# Fitting an antibody to cytidine deaminase

A tyrosine sits in a loop of cytidine deaminase, two residues before a lysine. This loop and a nearby helical phenylalanine face an antibody Fv, our binder. All structures and effects on binding here come from computation, not experiment.

Target: MKTAEMLRIAREVSENAYSPYSKVRVAAVLYGEDGVYTGVNVENASFGLTVCAERIAVFKAISEGKRKFAKMLIYSPNLLPYPCGACRQVLAEFFSEDFEIIVTNGIEEEKFTLGELLPFNFKL

Starting antibody: VH: QVQLVQSGAEVVKPGASVKVSCKASGYTFTDHILHWVRQAPGQGLEWIGSIIPFDGRANYAQKFQGRATLTVDTSISTAYMELSRLRSDDTAVYYCTRYLTPRIPTFDVWGKGTTVTVSS VL: DIVMTQTPLSLSVTPGQPASISCKSSQSLLDNDGITDLSWYLQKPGQSPQSLIYKVSNRFSGVPDRFSGSGSGTDFTLKISRVEAEDVGVYYCGQLSFLPFTFGSGTKVEIK

Modelled complex:
Amino acid sequence: MKTAEMLRIAREVSENAYSPYSKVRVAAVLYGEDGVYTGVNVENASFGLTVCAERIAVFKAISEGKRKFAKMLIYSPNLLPYPCGACRQVLAEFFSEDFEIIVTNGIEEEKFTLGELLPFNFKL
Amino acid sequence: QVQLVQSGAEVVKPGASVKVSCKASGYTFTDHILHWVRQAPGQGLEWIGSIIPFDGRANYAQKFQGRATLTVDTSISTAYMELSRLRSDDTAVYYCTRYLTPRIPTFDVWGKGTTVTVSS
Amino acid sequence: DIVMTQTPLSLSVTPGQPASISCKSSQSLLDNDGITDLSWYLQKPGQSPQSLIYKVSNRFSGVPDRFSGSGSGTDFTLKISRVEAEDVGVYYCGQLSFLPFTFGSGTKVEIK
């Protein structure tokens, strides 16, 4: 799937973000073996219980039994949505160091591998 | 009582940076998002950005992206705004303010403001 | 960015008379949850802004009932039923529905 189509999907689903506290909307589009899985950020009054868009996308795919993924696009109209440390660690559980992550605000676009974002990830 | 106490006035030269502090008291610092708003002399209000004290995530108006930096020190219930590469049109009163809740979505408490004057 | 346009820019009001301030947004402030986060603030001379109205029409705690807000979509109004000396200052509307947050240019209210 091309980056432009992933961005189109991300723009559409980002309107569903639940972010009444920060007003920051983030969408993630996970492309894998049988299509795409989307997530949006879901904030909580207890900020430690907030779930990022990328984790929701991954958890949806995993809960449907999917295990093979090619890349993820993370979009926000408000900022460049770099994944936080907790989200990077969750992604590292399921994806290789070569897994492609695209971060965009719809104007600027940055590409990383997961390995570039987690040079010192937790391993057991 | 809920208070936001800001640092004192600053006079700075063009090209320099300034760091304004905002100390919170009377509430749980990590339960509310803090915002920064400025007001140039004789002008209206301009939103700079916000910070979530719980995890330190900040968001900025595009105009300030790359020049403004919002941080917190939760151990002393204090937020900071740093603005770099100052120019004369950055002369303003800088306010910190608290966003209350989505049920009462307003800036309910404001600091008294910190005057920043950019002068050669 | 959402432009907030206030009119008039100033009002001179006889004490006890009503005042009305208009605030128009360049796009609808209704969000996907059906909420409109349009707020009003008063900045008295030499003071920080203080909250008056949230969600278009709700008075903030301690705000006298002579203040009322109304409107929807892009058109909003603040009314003061009987202006008092303590109501002098600059009134701002602000939208907190979408980032970046934006404010009207202000309406100065004076007693004549």
């Amino acid at each position: 799937m091309k980056t432009a189509e992933m961005l189109r999907i991300a723009r559409e689903v980002s309107e569903n973000a639940y972010s009444p506290y920060s007003k920051v909307r983030v969408a993630a589009v996970l492309y894998g073996e049988d299509g795409v899985y989307t997530g949006v950020n879901v904030e909580n009054a207890s900020f430690g219980l907030t779930v990022c868009a990328e984790r929701i996308a991954v958890f949806k795919a995993i809960s449907e039994g999917k295990r093979k993924f090619a890349k993820m696009l993370i979009y926000s109209p408000n900022l460049l949505p770099y994944p936080c440390g907790a989200c990077r660690q969750v992604l590292a559980e399921f994806f290789s160091e070569d897994f492609e992550i695209i971060v965009t605000n719809g104007i600027e676009e940055e590409k990383f591998t997961l390995g570039e974002l987690l040079p010192f990830n937790f391993k057991l | 009582q809920v208070q936001l106490v800001q640092s004192g006035a600053e006079v700075v030269k063009p090209g320099a940076s300034v760091k304004v502090s905002c100390k919170a008291s009377g509430y749980t610092f990590t339960d509310h998002i803090l915002h920064w708003v400025r007001q140039a002399p004789g002008q209206g209000l301009e939103w700079i950005g916000s910070i979530i004290p719980f995890d330190g995530r900040a968001n900025y108006a595009q105009k300030f992206q790359g020049r403004a930096t919002l941080t917190v020190d939760t151990s002393i219930s204090t937020a900071y705004m740093e603005l770099s590469r100052l120019r004369s049109d950055d002369t303003a009163v800088y306010y910190c303010t608290r966003y209350l809740t989505p049920r009462i979505p307003t800036f309910d408490v404001w600091g008294k403001g910190t005057t920043v004057t950019v002068s050669s | 960015d959402i432009v907030m346009t206030q009119t008039p820019l100033s009002l001179s009001v006889t004490p006890g008379q009503p005042a009305s301030i208009s605030c128009k947004s360049s796009q609808s402030l209704l969000d996907n949850d059906g909420i409109t986060d349009l707020s009003w603030y008063l900045q008295k001379p030499g003071q920080s802004p203080q909250s008056l109205i949230y969600k278009v029409s709700n008075r903030f705690s301690g705000v006298p009932d002579r203040f009322s807000g109304s409107g929807s979509g892009t058109d909003f109004t603040l009314k003061i039923s009987r202006v008092e000396a303590e109501d002098v200052g600059v009134y701002y509307c602000g939208q907190l529905s979408f980032l970046p947050f934006t404010f009207g240019s202000g309406t100065k209210v004076e007693i004549k």

Numbering is sequential along each chain. Antibody residues are marked heavy or light, and all others belong to the target. Each mutant is compared with the parent sequence, the best design so far.

## Mutant 1

What happens with valine in place of heavy Asn59 and glutamine in place of light Asp33?

Prediction: Affinity is higher, and both edits enter the parent sequence. In CDR-H2, valine keeps asparagine's contacts with target Val24 and Leu79, plausibly suiting these nonpolar neighbours better. In CDR-L1, glutamine rests against Tyr18, which aspartate only grazes, though light Asn32 loses a hydrogen bond to Glu15. Neither edit can be credited alone.

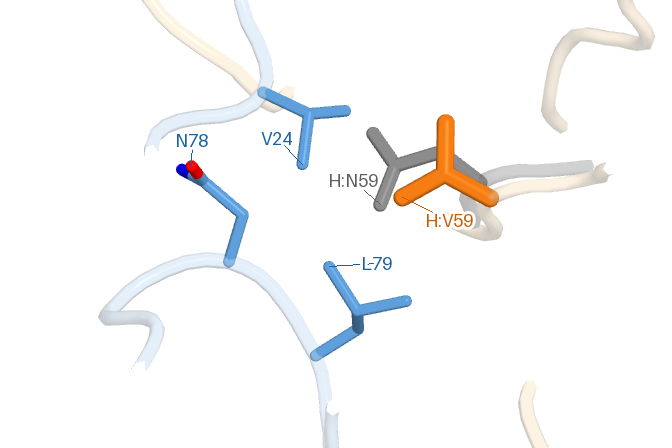
Valine (orange) in place of heavy Asn59 (gray), with target Val24, Asn78 and Leu79 (blue). Only one of the repeated predictions is pictured each time, with dashes for its possible hydrogen bonds; some don't hold up in repeat predictions, and the text doesn't count them.

## Mutant 2

How does the antibody fare with arginine in place of heavy Phe54 and glutamate in place of light Gln33?

Prediction: A much weaker binder is expected. Arginine in CDR-H2 still lies against target Phe47 and Gly48, but brings charge to a patch that probably prefers an aromatic ring. Glutamate largely withdraws from Tyr18. Heavy Arg57 newly reaches Leu79, without making up the difference.

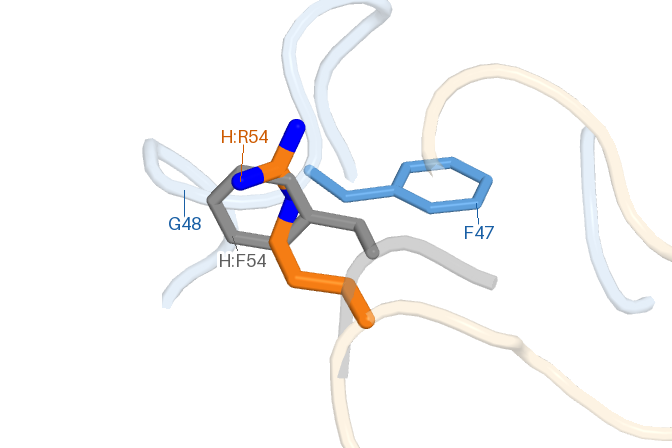
Arginine in place of heavy Phe54, beside target Phe47 and Gly48.

## Mutant 3

What follows from methionine in place of light Leu99?

Prediction: Affinity is lower. This CDR-L3 position keeps target Lys23 and Val24 but loses Asn78. Heavy Val59 also leaves Leu79, while heavy Tyr99 gains Tyr21. Leucine's branched shape may fit better than a flexible, unbranched chain.

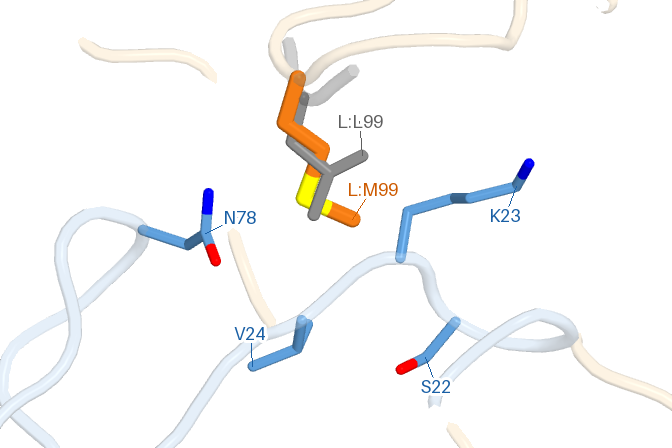
Methionine in place of light Leu99, near target Lys23, Val24 and Asn78.

## Mutant 4

What is the effect of tyrosine in place of both light Asn32 and light Ser97?

Prediction: This mutant is expected to bind more weakly. In CDR-L1, asparagine hydrogen-bonds to the backbone of target Glu15 and Ala17, whereas tyrosine finds no lasting contact. In CDR-L3, serine only brushes Lys23, and its replacement hydrogen-bonds to Arg25. That gain apparently fails to offset the losses.

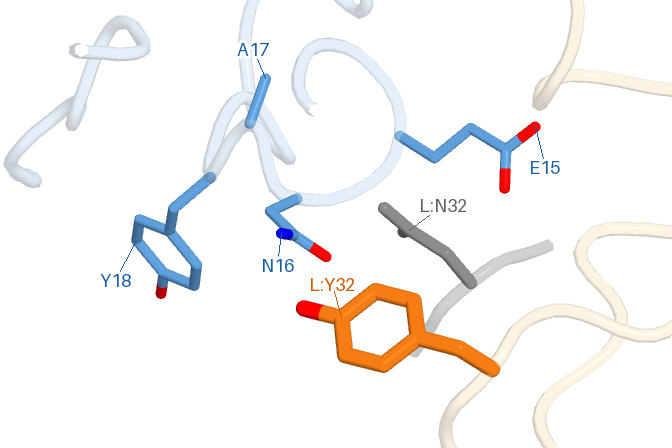
Tyrosine in place of light Asn32, near target Glu15 and Ala17.

## Mutant 5

What does leucine in place of heavy Pro105 do?

Prediction: Affinity is higher, so leucine joins the parent sequence. Proline makes no consistent contact from CDR-H3, but leucine reaches target Tyr21. Heavy Thr101 also gains Tyr21 and heavy Pro102 gains Ala45, while heavy Tyr99 and heavy Pro102 give up their hold on Pro20. Covering the tyrosine ring seems to be worth this exchange.

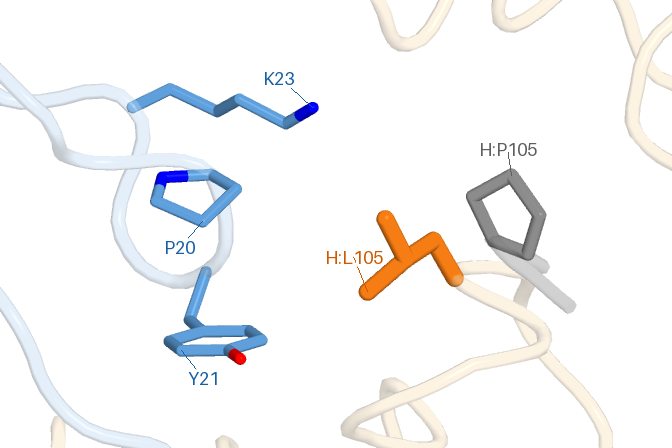
Leucine in place of heavy Pro105, near target Pro20, Tyr21 and Lys23.

## Mutant 6

What comes of tryptophan in place of heavy Tyr99 and aspartate in place of light Gln33?

Prediction: Affinity is far lower. Tryptophan hydrogen-bonds to the backbone of target Tyr21, where tyrosine only skims the loop. However, aspartate loosens contact with Tyr18, and light Asn32 loses its bond to Ala17. The larger ring may crowd the site, although the edits are not separated here.

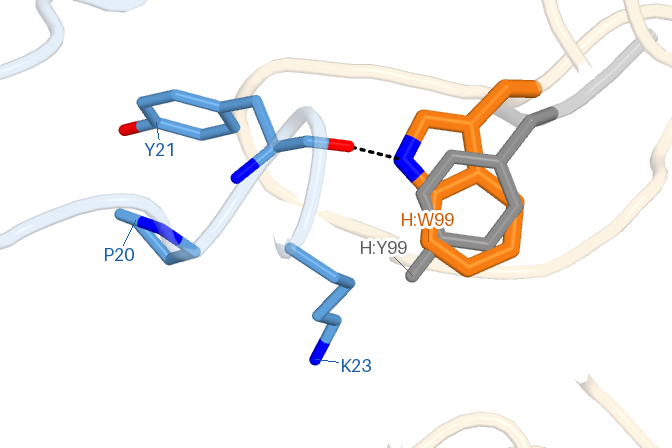
Tryptophan in place of heavy Tyr99, near target Pro20, Tyr21 and Lys23.

## Mutant 7

How does binding respond to methionine in place of heavy Phe54 and alanine in place of heavy Pro102?

Prediction: Expect a much weaker binder. Methionine retains target Phe47 but loses Gly48. Alanine, in CDR-H3, loses Ala45 and scarcely reaches Tyr21. The light chain also gives up contacts with Ala17 and Val24, though heavy Ile52 gains Ser22. Both original rings probably supply shape that their replacements lack.

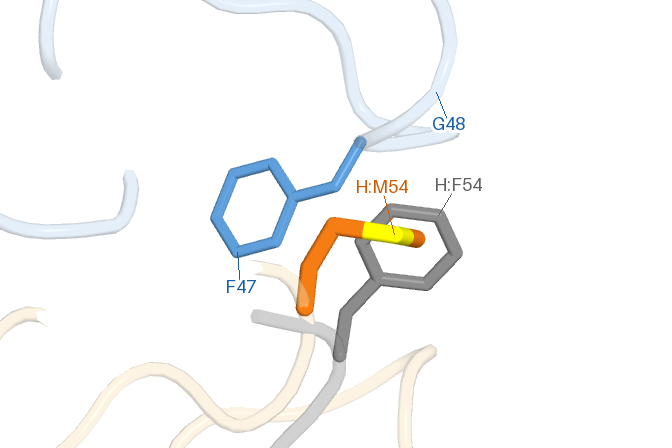
Methionine in place of heavy Phe54, beside target Phe47 and Gly48.

## Mutant 8

What happens with methionine in place of both heavy Arg57 and heavy Thr101?

Prediction: A stronger binder is expected, and both edits pass into the parent sequence. In CDR-H2, arginine's glancing contact with target Glu43 gives way to packing against Val24. In CDR-H3, threonine meets only Tyr21, while methionine spans Tyr21, Ala45 and Phe47. Long nonpolar side chains appear to suit these surfaces, though each edit's share is unknown.

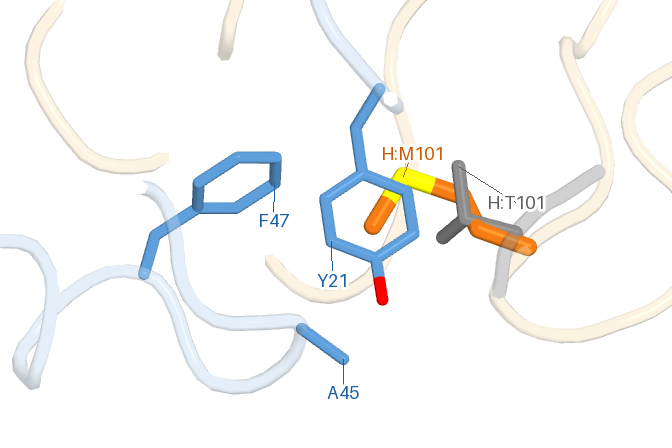
Methionine in place of heavy Thr101, with target Tyr21, Ala45 and Phe47.

## Mutant 9

What results from valine in place of heavy Ile33 and glycine in place of light Leu99?

Prediction: Affinity is lower. In CDR-H1, the shorter valine keeps target Phe47 but loses Tyr21 and Ser22. Glycine, lacking a side chain, leaves Val24 and hardly meets Lys23 or Asn78. Heavy Ile52 picks up Ser22 and heavy Tyr99 engages Lys23, apparently too little to replace the lost packing.

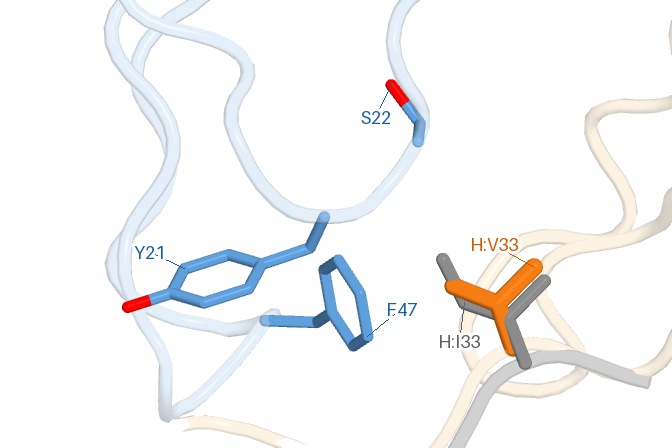
Valine in place of heavy Ile33, near target Tyr21, Ser22 and Phe47.

## Mutant 10

What about lysine in place of light Asn32 and leucine in place of light Phe60?

Prediction: Affinity is about the same, and the parent sequence stays. Lysine trades asparagine's backbone bonds for packing against target Glu15 and a hydrogen bond to Asn16, seemingly an even exchange. Light position 60, in CDR-L2, makes no sustained target contact with either residue.

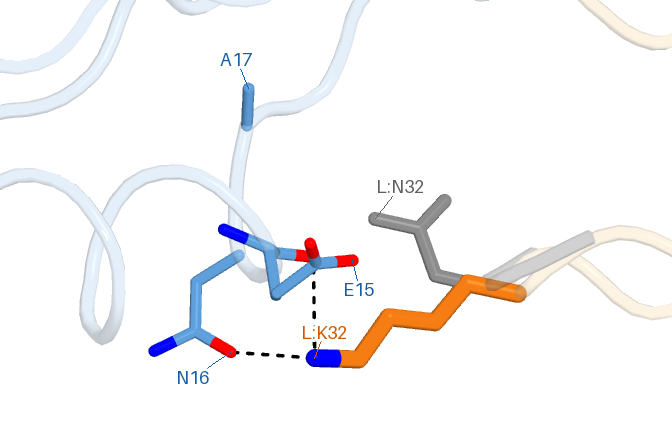
Lysine in place of light Asn32, near target Glu15, Asn16 and Ala17.

## Mutant 11

What is the effect of phenylalanine in place of heavy Tyr99 and aspartate in place of light Gln33?

Prediction: Affinity barely changes, and neither edit is kept. Phenylalanine lies against target Tyr21 as tyrosine does, suggesting that the hydroxyl is dispensable. Aspartate maintains contact with Tyr18 this time, though light Asn32 loses its Ala17 bond. This points toward tryptophan as the trouble in mutant 6, although the parent sequence has since changed.

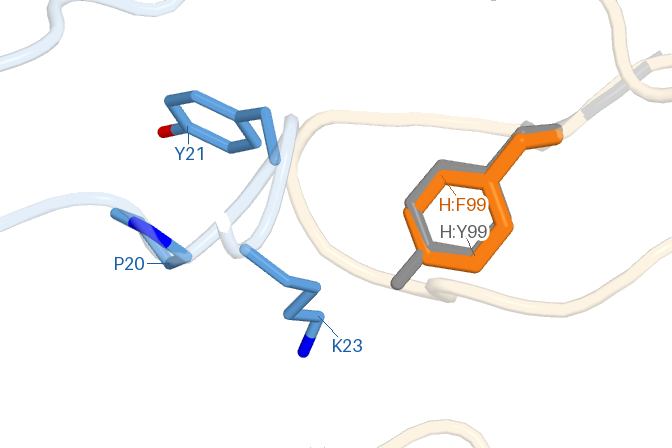
Phenylalanine in place of heavy Tyr99, near target Pro20, Tyr21 and Lys23.

## Mutant 12

What does lysine in place of light Asn32 do alone?

Prediction: An equally strong binder is expected, so asparagine remains. Lysine again lies against target Glu15 and hydrogen-bonds to Asn16. The backbone bonds to Glu15 and Ala17 thus appear replaceable by other contacts along this edge.

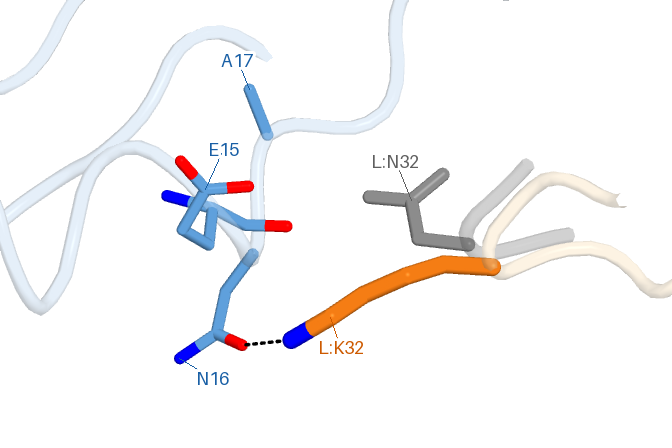
Lysine in place of light Asn32, with target Glu15, Asn16 and Ala17.

## Mutant 13

What follows from asparagine in place of both heavy Val59 and heavy Met101?

Prediction: Affinity is much lower. Heavy position 59 keeps target Val24 and Leu79 but loses Asn78. Heavy position 101 lets go of Tyr21, Ala45 and Phe47 altogether, and light Asn32 loses Ala17. Short polar amides probably cover these largely nonpolar patches poorly.

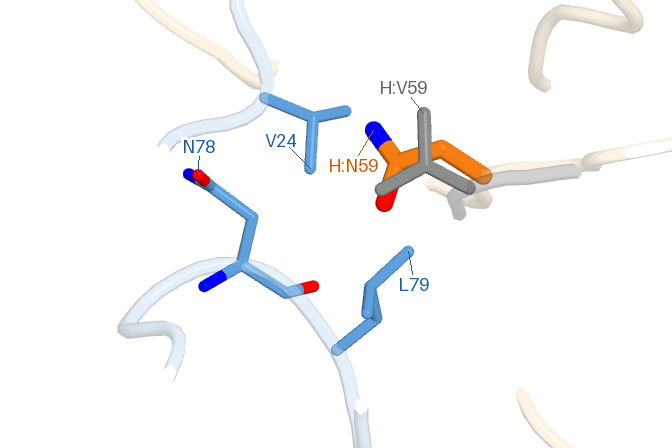
Asparagine in place of heavy Val59, near target Val24, Asn78 and Leu79.

## Mutant 14

What does leucine in place of light Phe60 do alone?

Prediction: Affinity is essentially unchanged, and phenylalanine stays. Neither side chain engages the target, which likely explains the indifference.

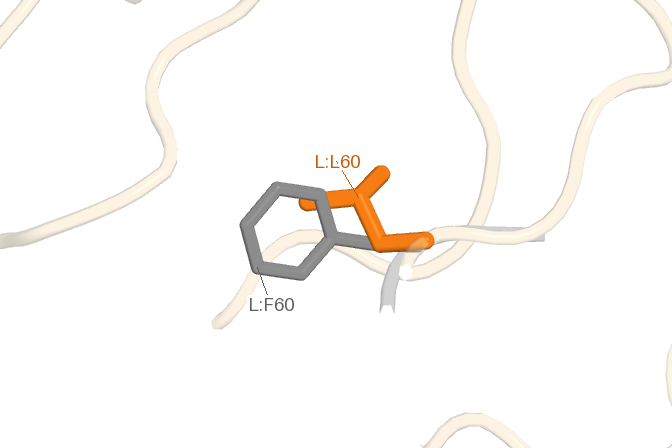
Leucine in place of light Phe60, with no target residue close enough to draw.

## Mutant 15

How does the antibody fare with tyrosine in place of light Asp31 and lysine in place of light Leu99?

Prediction: It is expected to be a far weaker binder. Unlike aspartate, the CDR-L1 tyrosine engages the target, hydrogen-bonding to Ser19 and resting against Lys23 and Arg25. Lysine bonds to the Ser22 backbone and stays against Lys23, but loses Val24 and Asn78. Heavy Tyr99 gains a bond to Lys23, while heavy Val59 loses Val24 and light Asn32 loses Ala17. Lost packing and a positive charge beside Lys23 may outweigh the new bonds.

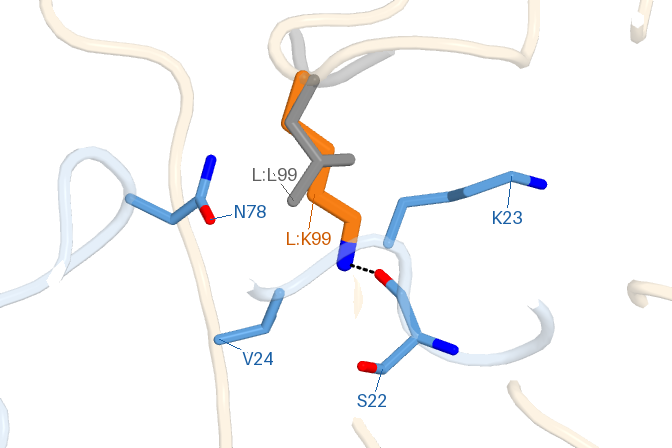
Lysine in place of light Leu99, near target Ser22, Lys23, Val24 and Asn78.

## What the target wants

The best design is mutant 8, carrying heavy Met57, Val59, Met101 and Leu105 with light Gln33. Its predicted affinity is far higher than the starting antibody's, and its modelled interface is moderately confident.

Final antibody: VH: QVQLVQSGAEVVKPGASVKVSCKASGYTFTDHILHWVRQAPGQGLEWIGSIIPFDGMAVYAQKFQGRATLTVDTSISTAYMELSRLRSDDTAVYYCTRYLMPRILTFDVWGKGTTVTVSS VL: DIVMTQTPLSLSVTPGQPASISCKSSQSLLDNQGITDLSWYLQKPGQSPQSLIYKVSNRFSGVPDRFSGSGSGTDFTLKISRVEAEDVGVYYCGQLSFLPFTFGSGTKVEIK

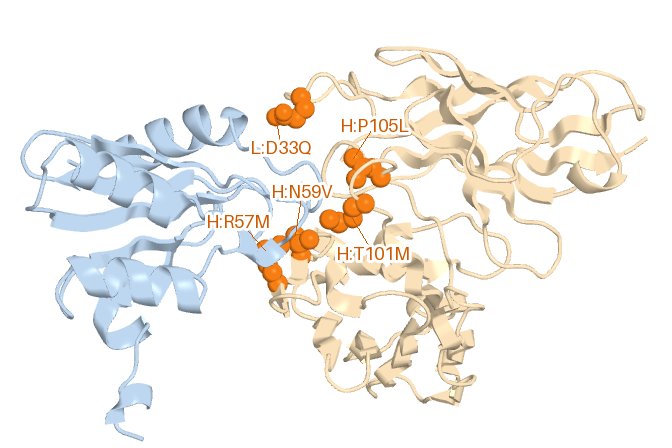
The final complex, with the target pale blue, the antibody pale orange and side chains that differ from the start as orange spheres.

The predictions favor nonpolar cover for target Tyr21, Ala45 and Phe47, supplied by heavy Ile33, Ile52, Phe54, Met101, Pro102 and Leu105, with tyrosine or phenylalanine at heavy 99. They also favor hydrophobic side chains around target Val24 and Leu79: heavy Met57, heavy Val59 and the branched light Leu99.

Target Lys23 is held by a salt bridge from light Asp37, a backbone hydrogen bond from light Leu96 and packing from light Phe101, none of them tested by an edit. At the edge, light 32 accepts asparagine or lysine, and light 33 appears to accept glutamine or aspartate.

The predictions discourage shrinking the packing side chains, putting charges or short polar groups on the nonpolar patches, and probably enlarging heavy 99 to tryptophan. They give no reason to sacrifice close packing for extra hydrogen bonds.